Researcher: The target is the tRNA threonylcarbamoyladenosine biosynthesis protein TsaE, from the Bacteroidota/Chlorobiota group.

Target sequence: MSSEKEFISESEEQTKKFAADFARSLKAGDVVCLEGDLGAGKTHFVKGMVTAFGIEESDVQSPTFTLINEYPGSIPLYHFDCYRMESVHEAIEIGAEEYFYGEGVSVIEWPERIRDIIPAEAVWITITSLAPTKRKFVIQQKGT

Starting minibinder: MTREELERAFQELLERHQRVQQPKRRKLRDDSLGPEERAAVRAEAIEAYRAFWATALEMIAELQ

A model of the two together, with the target as the first chain:
């Protein structure tokens, strides 16, 4: 059974609070996919998520060059940025799927680049910029 | 095998892999699963992943 929820954020602070609340429901092995254009707020969402795991917001950096950053917390958070990947082949070559069987949560920016290895049960969050400080979040999850 | 045949086989491998793994991932999210059964399911998932990964790497090398 699938579900879809919507949230409208008026500020970065609202986005971070929503992300933290969302992240409290996550368990080891969960995969969260963040879709949105450049500047939509994907990394700000991650900064909010990490606070639910006791990770400092200031420790979050875009993994543009590392592809994957790992943040230790009450459960680890694996932060992917697939923007520079040209195909799913690159993700397979680095063993990206192995993180999904680990003890942490995976959050993936630009997940469409590696869609073919993303679990069907992953949570997909689409972020749309409605105005300079206003964002729409659509959360879709297949039934569990 | 032609390039088109290899690309199709690669896509089928990906799809089959996800179908094989989905029930295992579903079990691993089940809070009522005991620790011994959870460990066994995780080991099966990792074994299946590694078999997929070895085959996938071979196909990717051929597609280059």
């Amino acid at each position: 059974m699938s579900s879809e929820k919507e949230f409208i954020s008026e500020s970065e602070e609202q986005t971070k609070k929503f992300a933290a609340d969302f992240a409290r429901s996550l368990k080891a092995g969960d995969v969260v996919c963040l879709e949105g254009d450049l500047g939509a707020g994907k990394t700000h969402f991650v900064k909010g998520m990490v606070t639910a795991f006791g990770i400092e917001e200031s420790d979050v950096q875009s993994p543009t060059f590392t592809l994957i950053n790992e943040y230790p917390g009450s459960i680890p958070l694996y932060h992917f940025d697939c923007y520079r990947m040209e195909s799913v082949h690159e993700a397979i070559e680095i063993g990206a799927e192995e993180y999904f069987y680990g003890e942490g949560v995976s959050v993936i920016e630009w997940p469409e680049r590696i869609r073919d290895i993303i679990p069907a049960e992953a949570v997909w969050i689409t972020i749309t910029s409605l105005a300079p400080t206003k964002r729409k979040f659509v959360i879709q999850q297949k039934g569990t | 095998m032609t390039r088109e045949e290899l690309e199709r086989a690669f896509q089928e491998l990906l799809e089959r892999h996800q179908r094989v793994q989905q029930p295992k991932r579903r079990k691993l999210r089940d809070d009522s699963l005991g620790p011994e059964e959870r460990a066994a399911v995780r080991a099966e998932a990792i074994e299946a992943y590694r078999a997929f990964w070895a085959t996938a790497l071979e196909m990717i090398a051929e597609l280059q």

Modeller: Every structure here is a prediction, and every statement about binding is inferred from those structures rather than measured.

Researcher: What happens in the first round, with Q11N, R42I and Y49F?

Modeller: Predicted affinity is much lower, and the binder has no reliable placement. In the starting design, its R42 forms a salt bridge with target E103 and a hydrogen bond to the Y101 backbone, neither possible for an isoleucine side chain. Binder Y49, which lies against target E97, E98 and Y101, loses its hydroxyl, while Q11 only grazes target D116. Losing the arginine is a plausible cause, but the mutations aren't separated.

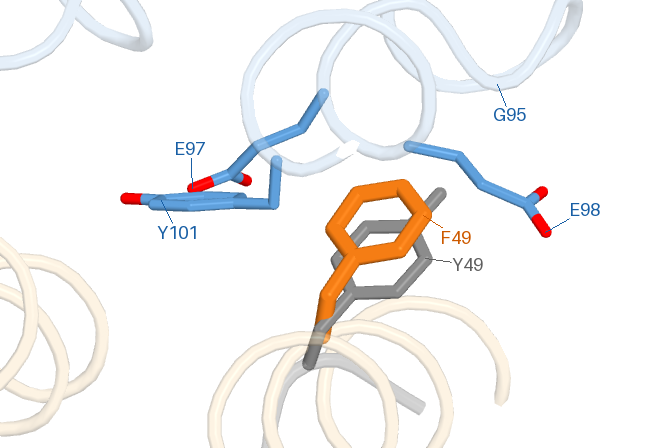
Y49F near target G95, E97, E98 and Y101, with the old side chain in gray, the new one in orange and target residues in blue. These views use one predicted model apiece and draw its polar contacts as dashes; the description keeps to bonds found in a majority of the models.

Researcher: How about Q11R, Q21M and D31E?

Modeller: That set is strongly disfavored by the calculation, which finds no convincing complex. Binder Q21 hydrogen-bonds to target Y101, and methionine is poorly suited to replace that bond. D31, in the binder's loop, pairs with target K27; glutamate keeps the charge but lengthens the reach. Arginine adds bulk and charge near target D116. Any of these could contribute.

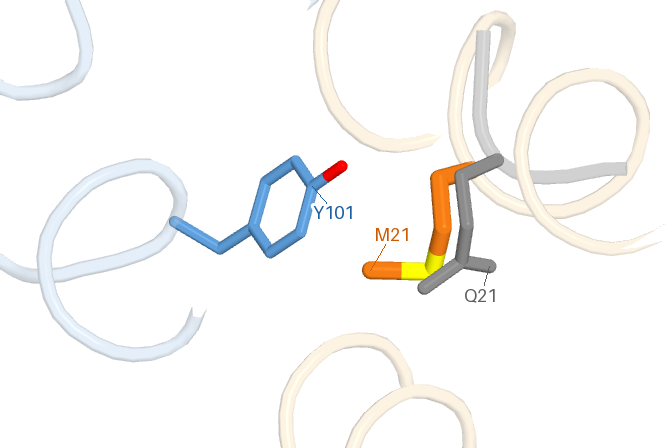
Q21M beside target Y101.

Researcher: And L63H alone, near the end of the second helix?

Modeller: It is predicted to be severely deleterious, leaving the binding mode uncertain. Binder L63 only brushes target H89, so its contacts don't explain an effect this large.

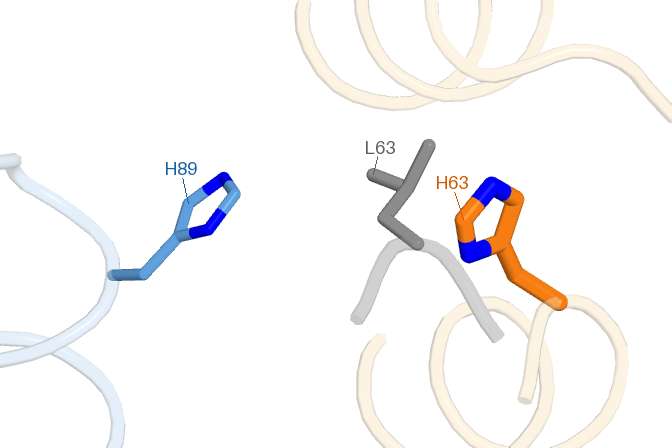
L63H near target H89, with the variant laid onto the earlier design's pose.

Researcher: What does Y49H do by itself?

Modeller: Predicted affinity is lower. The histidine still touches target E97 and E98 and adds a hydrogen bond to E97, while binder I60 gains contact with target E93. But the smaller ring no longer meets target Y101, which suggests that tyrosine's coverage is worth more than the new bond. The starting design remains the current lead.

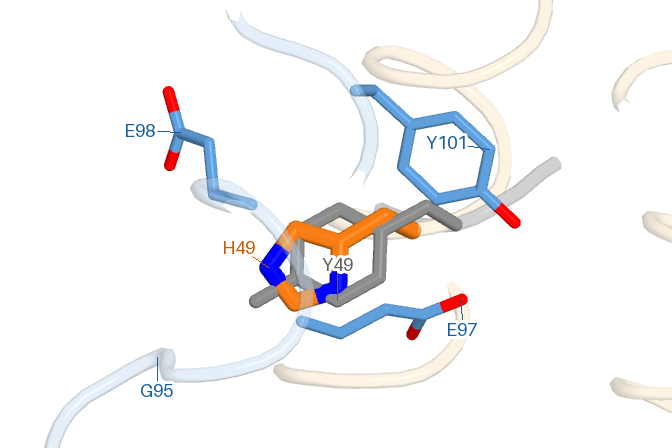
Y49H with target G95, E97, E98 and Y101.

Researcher: Next is L28M, in the first helix.

Modeller: This is computed to be favorable and becomes the current lead. The binder's leucine has no consistent contact with the target, whereas methionine just reaches target Y101. Its longer, flexible side chain may suit the aromatic ring, though so light a touch is only a tentative explanation.

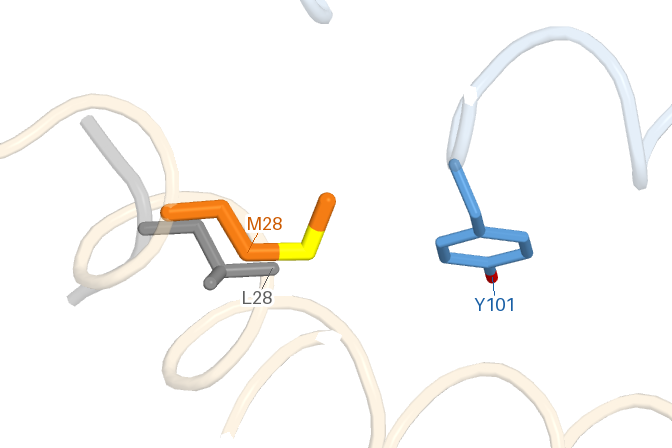
L28M beside target Y101.

Researcher: With M28 in place, how does I60T fare?

Modeller: It is expected to be a much weaker binder, with no dependable docking. In the current lead, I60 rests against target H89, I92 and E93. Threonine is also branched, but smaller and polar, so the likely problem is the loss of nonpolar surface against that patch.

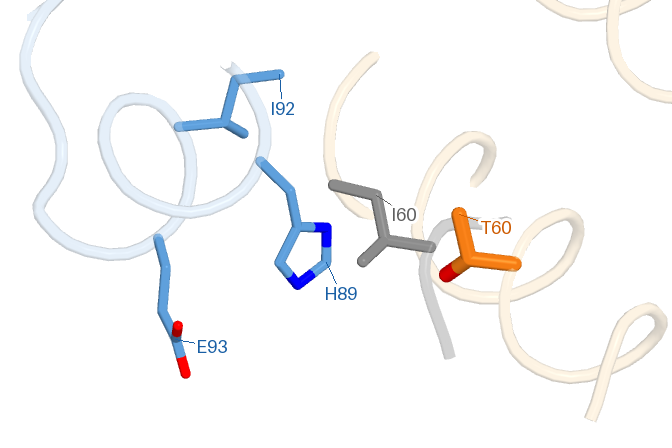
I60T with target H89, I92 and E93.

Researcher: What about Q22S, K27L and W53R together?

Modeller: The calculation heavily disfavors them and cannot place the binder with confidence. Binder W53 covers target I92 and G95 and hydrogen-bonds to the I92 backbone. Arginine can donate hydrogen bonds, but replaces a broad ring with a flexible, charged chain. That is the main suspect, since binder Q22 only skims target A120 and E121 and the binder's K27 has no lasting contact, but it isn't isolated.

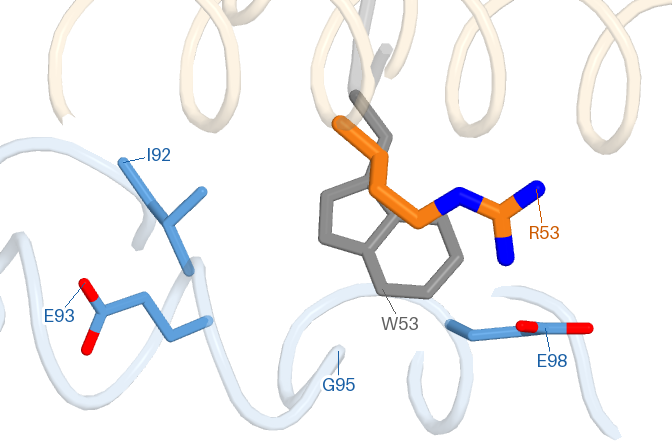
W53R near target I92, E93, G95 and E98, with the variant superimposed on the earlier pose.

Researcher: Take Q11N, Q18N and R25E.

Modeller: Predicted affinity falls sharply. Binder R25 lies along target Y101, P119 and E121, forming a salt bridge with E121. Glutamate gives up that bridge and sits close to the like-charged target E97, while binder Q21 stops nestling against Y101 and position 11 loses its faint touch on target D116.

There are gains: binder E25 hydrogen-bonds to target Y101 and the A120 backbone, N18 bonds to the D116 backbone, and binder Q22, R26 and R29 settle against target A120 or E121. These apparently cannot offset the losses, among which the charge reversal on an acidic surface seems the likeliest cost.

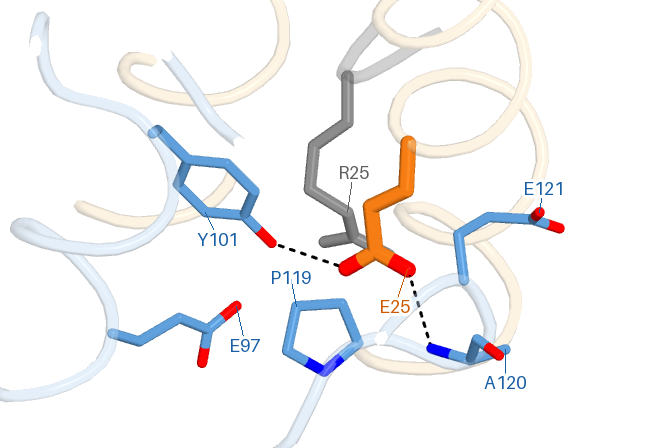
R25E with target E97, Y101, P119, A120 and E121.

Researcher: How do D31L, R42Y and I60V come out?

Modeller: They are computed to be highly unfavorable, and no trustworthy arrangement emerges. The binder loses the charges that pair D31 with target K27 and R42 with target E103. Valine also shortens the side chain facing target H89, I92 and E93. The cost can't be divided among them.

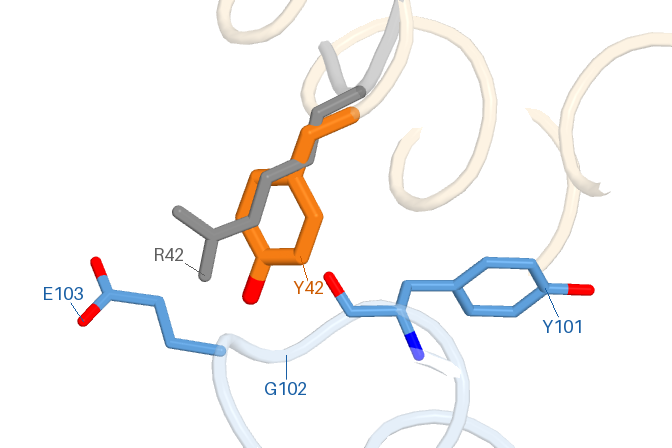
R42Y near target Y101, G102 and E103, with the variant laid onto the earlier pose.

Researcher: And F10E, R25T and M28N?

Modeller: Expect a far weaker binder, whose position on the target is unresolved. F10, in the binder's first helix, leans on target H89 and I92, and glutamate puts a charge against that partly nonpolar patch. Threonine cannot keep R25's salt bridge to target E121, and asparagine replaces the methionine that reaches target Y101. Both ends of the interface are disturbed at once.

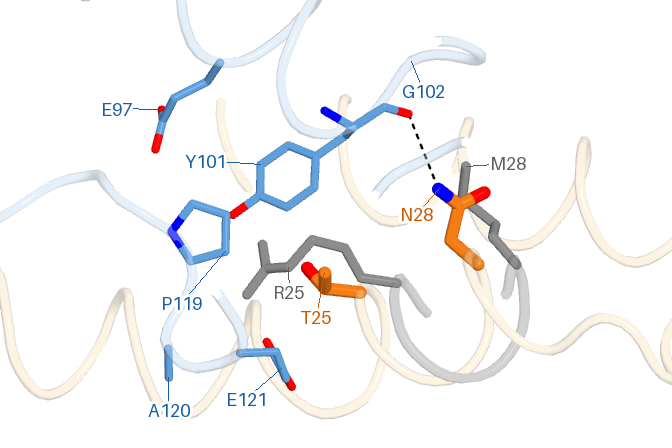
R25T and M28N with target E97, Y101, G102, P119, A120 and E121.

Researcher: What if it's F10K, R25Y and L63A?

Modeller: Predicted affinity is again much lower, without a credible docked structure. Lysine at binder position 10 removes the ring from target H89 and I92. Tyrosine at 25 offers surface for target Y101 and P119 but no charge for E121, and alanine trims the side chain near target H89. Their individual effects are unknown.

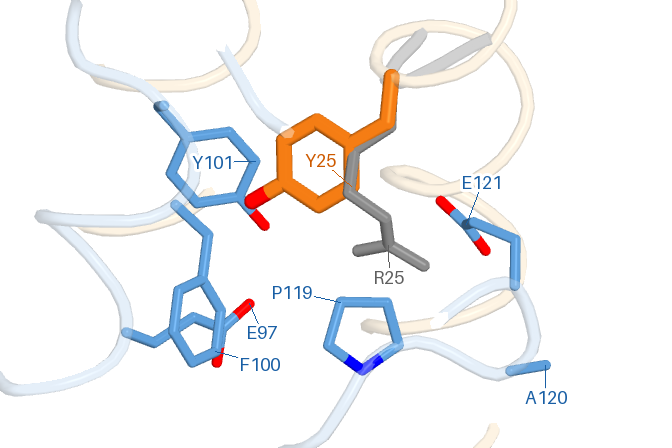
R25Y near target E97, F100, Y101, P119, A120 and E121, with the variant overlaid on the earlier pose.

Researcher: The next round has F10W, A45Y and F52A.

Modeller: That combination is predicted to be very deleterious, and the complex is poorly defined. Binder A45 sits directly against target Y101, so tyrosine may not fit there, and tryptophan could likewise crowd target H89 and I92. Binder F52 has only marginal contact with target E97, but removing its ring might loosen the binder's own fold.

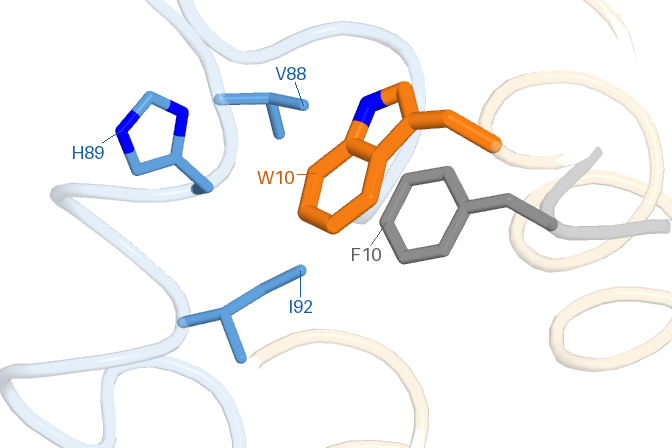
F10W with target V88, H89 and I92.

Researcher: What do D31T, R42H and L63V give?

Modeller: They are strongly disfavored, with no settled binding mode in the prediction. Threonine lacks binder D31's charge for target K27. Histidine is shorter than R42 and mostly neutral, a poor substitute beside target E103 and the Y101 backbone. Valine also alters the position near target H89, where L63H alone is costly, so the salt bridges may not be the whole story.

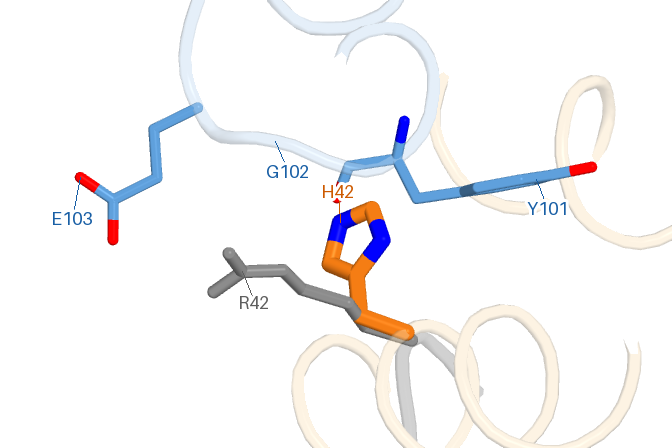
R42H near target Y101, G102 and E103, with the variant placed on the earlier pose.

Researcher: Consider F10Y, I46V and L63M.

Modeller: These are computed to be very unfavorable, and the binder shifts. Its Y10 leaves target H89 and I92 to hydrogen-bond with D116, position 46 moves from target Y101 to E98, and M63 has no stable contact. Binder Q18 gains bonds to the target backbone at I118 and A120, and R42 leans on Y101.

However, binder H17 no longer lies against target E97, Y49 leaves Y101, and W53 loses its bond to the I92 backbone. The new hydroxyl may help draw the binder into a poorer fit.

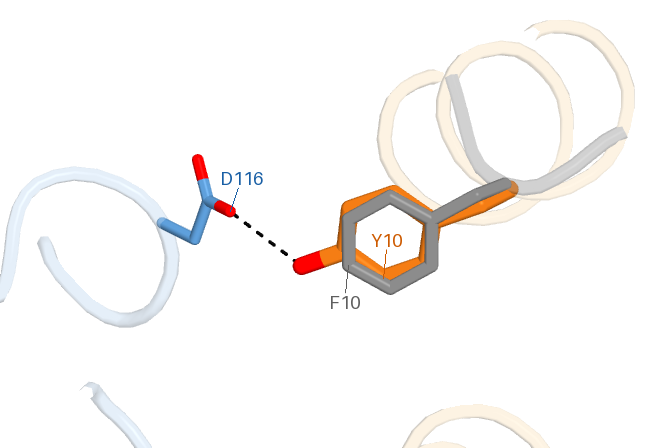
F10Y beside target D116, with the old binder laid onto the new pose.

Researcher: How about L14Y, Y49W and I60Y?

Modeller: Predicted affinity drops steeply, and no placement is reliable. Each mutation enlarges a binder side chain already touching the target: L14 at D116, Y49 at E97, E98 and Y101, and I60 at H89, I92 and E93. Crowding is a reasonable guess. The L28M design is still the current lead.

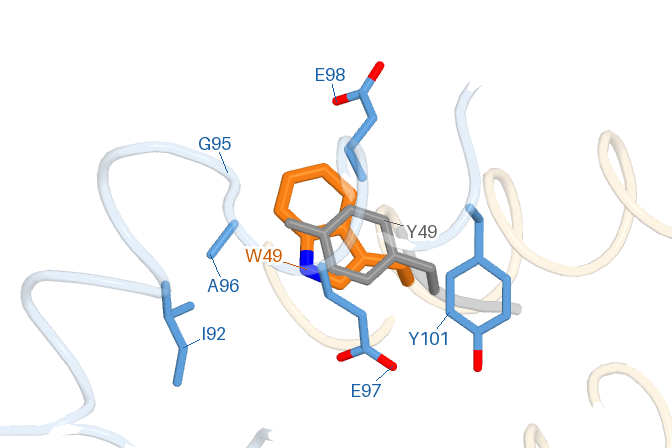
Y49W with target I92, G95, A96, E97, E98 and Y101.

Researcher: What happens with R29K, R50Y and Q64R?

Modeller: The set is predicted to be beneficial, and all of it enters the current lead. Binder K29 keeps the salt bridge to target D30 and adds a hydrogen bond from its backbone to target K27. Binder Y50 trades arginine's salt bridge with target E98 for a hydrogen bond and close packing. At the binder's tip, R64 turns a hydrogen bond with target E93 into a salt bridge.

Binder Q21 loses its packing against target Y101, but each mutated position keeps a suitable partner for an acidic residue. No single mutation can be credited.

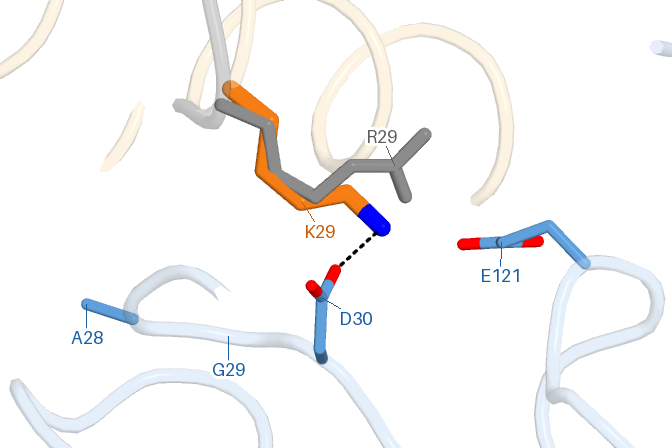
R29K with target A28, G29, D30 and E121.

Researcher: On that background, what about L14I, L33A and I46L?

Modeller: Predicted affinity is higher, making this the current lead. Binder position 14 still meets target D116, 46 still meets target Y101, and loop position 33 stays clear of the target. The new contacts come from the unchanged binder Q18, which hydrogen-bonds to target E97 and rests on I117. Swapping leucine and isoleucine preserves size while changing shape, which may let the helices seat better.

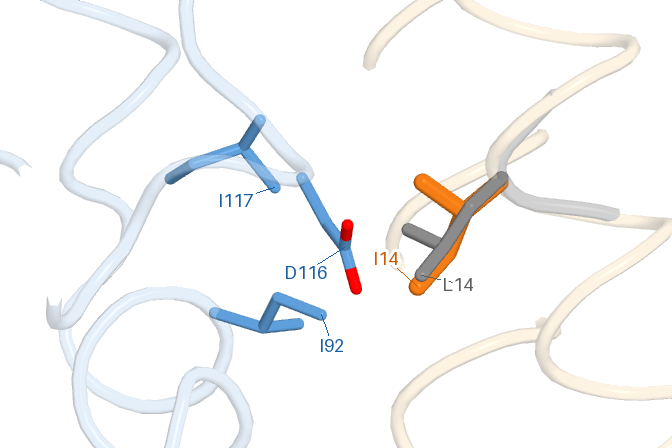
L14I with target I92, D116 and I117.

Researcher: And F10L, L46K and L63M?

Modeller: They are predicted to be roughly neutral, so the current lead stays. Binder L10 keeps contact with target H89 but loses I92, which binder I14 now touches. M63 rests on target H89, and K46 still lies against target Y101, presumably through its hydrocarbon stem. The nonpolar contacts seem to be redistributed without a net gain.

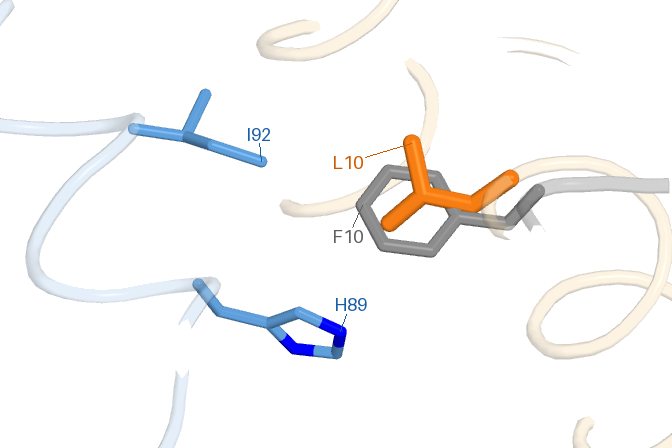
F10L with target H89 and I92.

Researcher: Which design is best overall?

Modeller: The one carrying L14I, L28M, R29K, L33A, I46L, R50Y and Q64R. Its interface is confidently modelled, and its predicted affinity is far higher than the starting design's.

Final sequence: MTREELERAFQELIERHQRVQQPKRRKMKDDSAGPEERAAVRAEALEAYYAFWATALEMIAELR

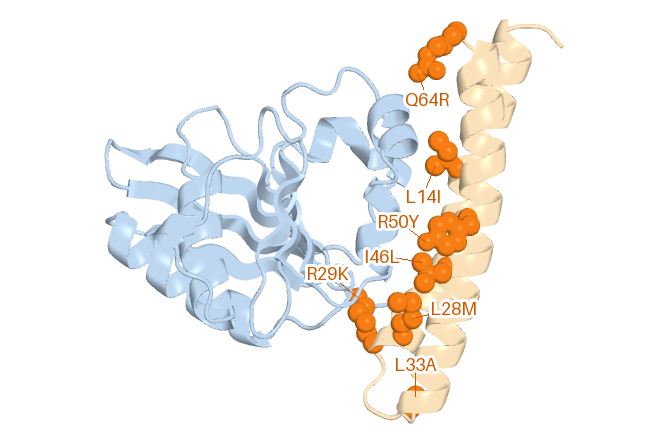
The final complex, with the target in pale blue, the binder in pale orange and side chains that differ from the start as orange spheres.

Researcher: So what does this target want from a binder?

Modeller: The predictions favor closely fitted nonpolar side chains on two patches. Around target H89, I92 and G95, these are binder F10, W53 and I60, with leucine at 10 and methionine at 63 tolerated in one combination. Around target Y101, they are M28, a small A45, L46 and the ring of Y49.

The surrounding target surface is largely acidic, and the favored design answers it with positive charges: R25 for E121, K29 for D30, R42 for E103 and R64 for E93. Binder D31 complements target K27. Hydrogen bonds join binder H17 and Q18 to target E97, Q21 to Y101, and Y50 to E98.

The calculations argue most directly against threonine at binder position 60 and histidine at 49 or 63. Less certainly, because the mutations come in groups, they disfavor replacing R25, D31, R42 or W53, putting a charge at 10, or forcing larger rings into existing contacts. Extra hydrogen bonds are not predicted to help when they come at the expense of established packing or charge pairing.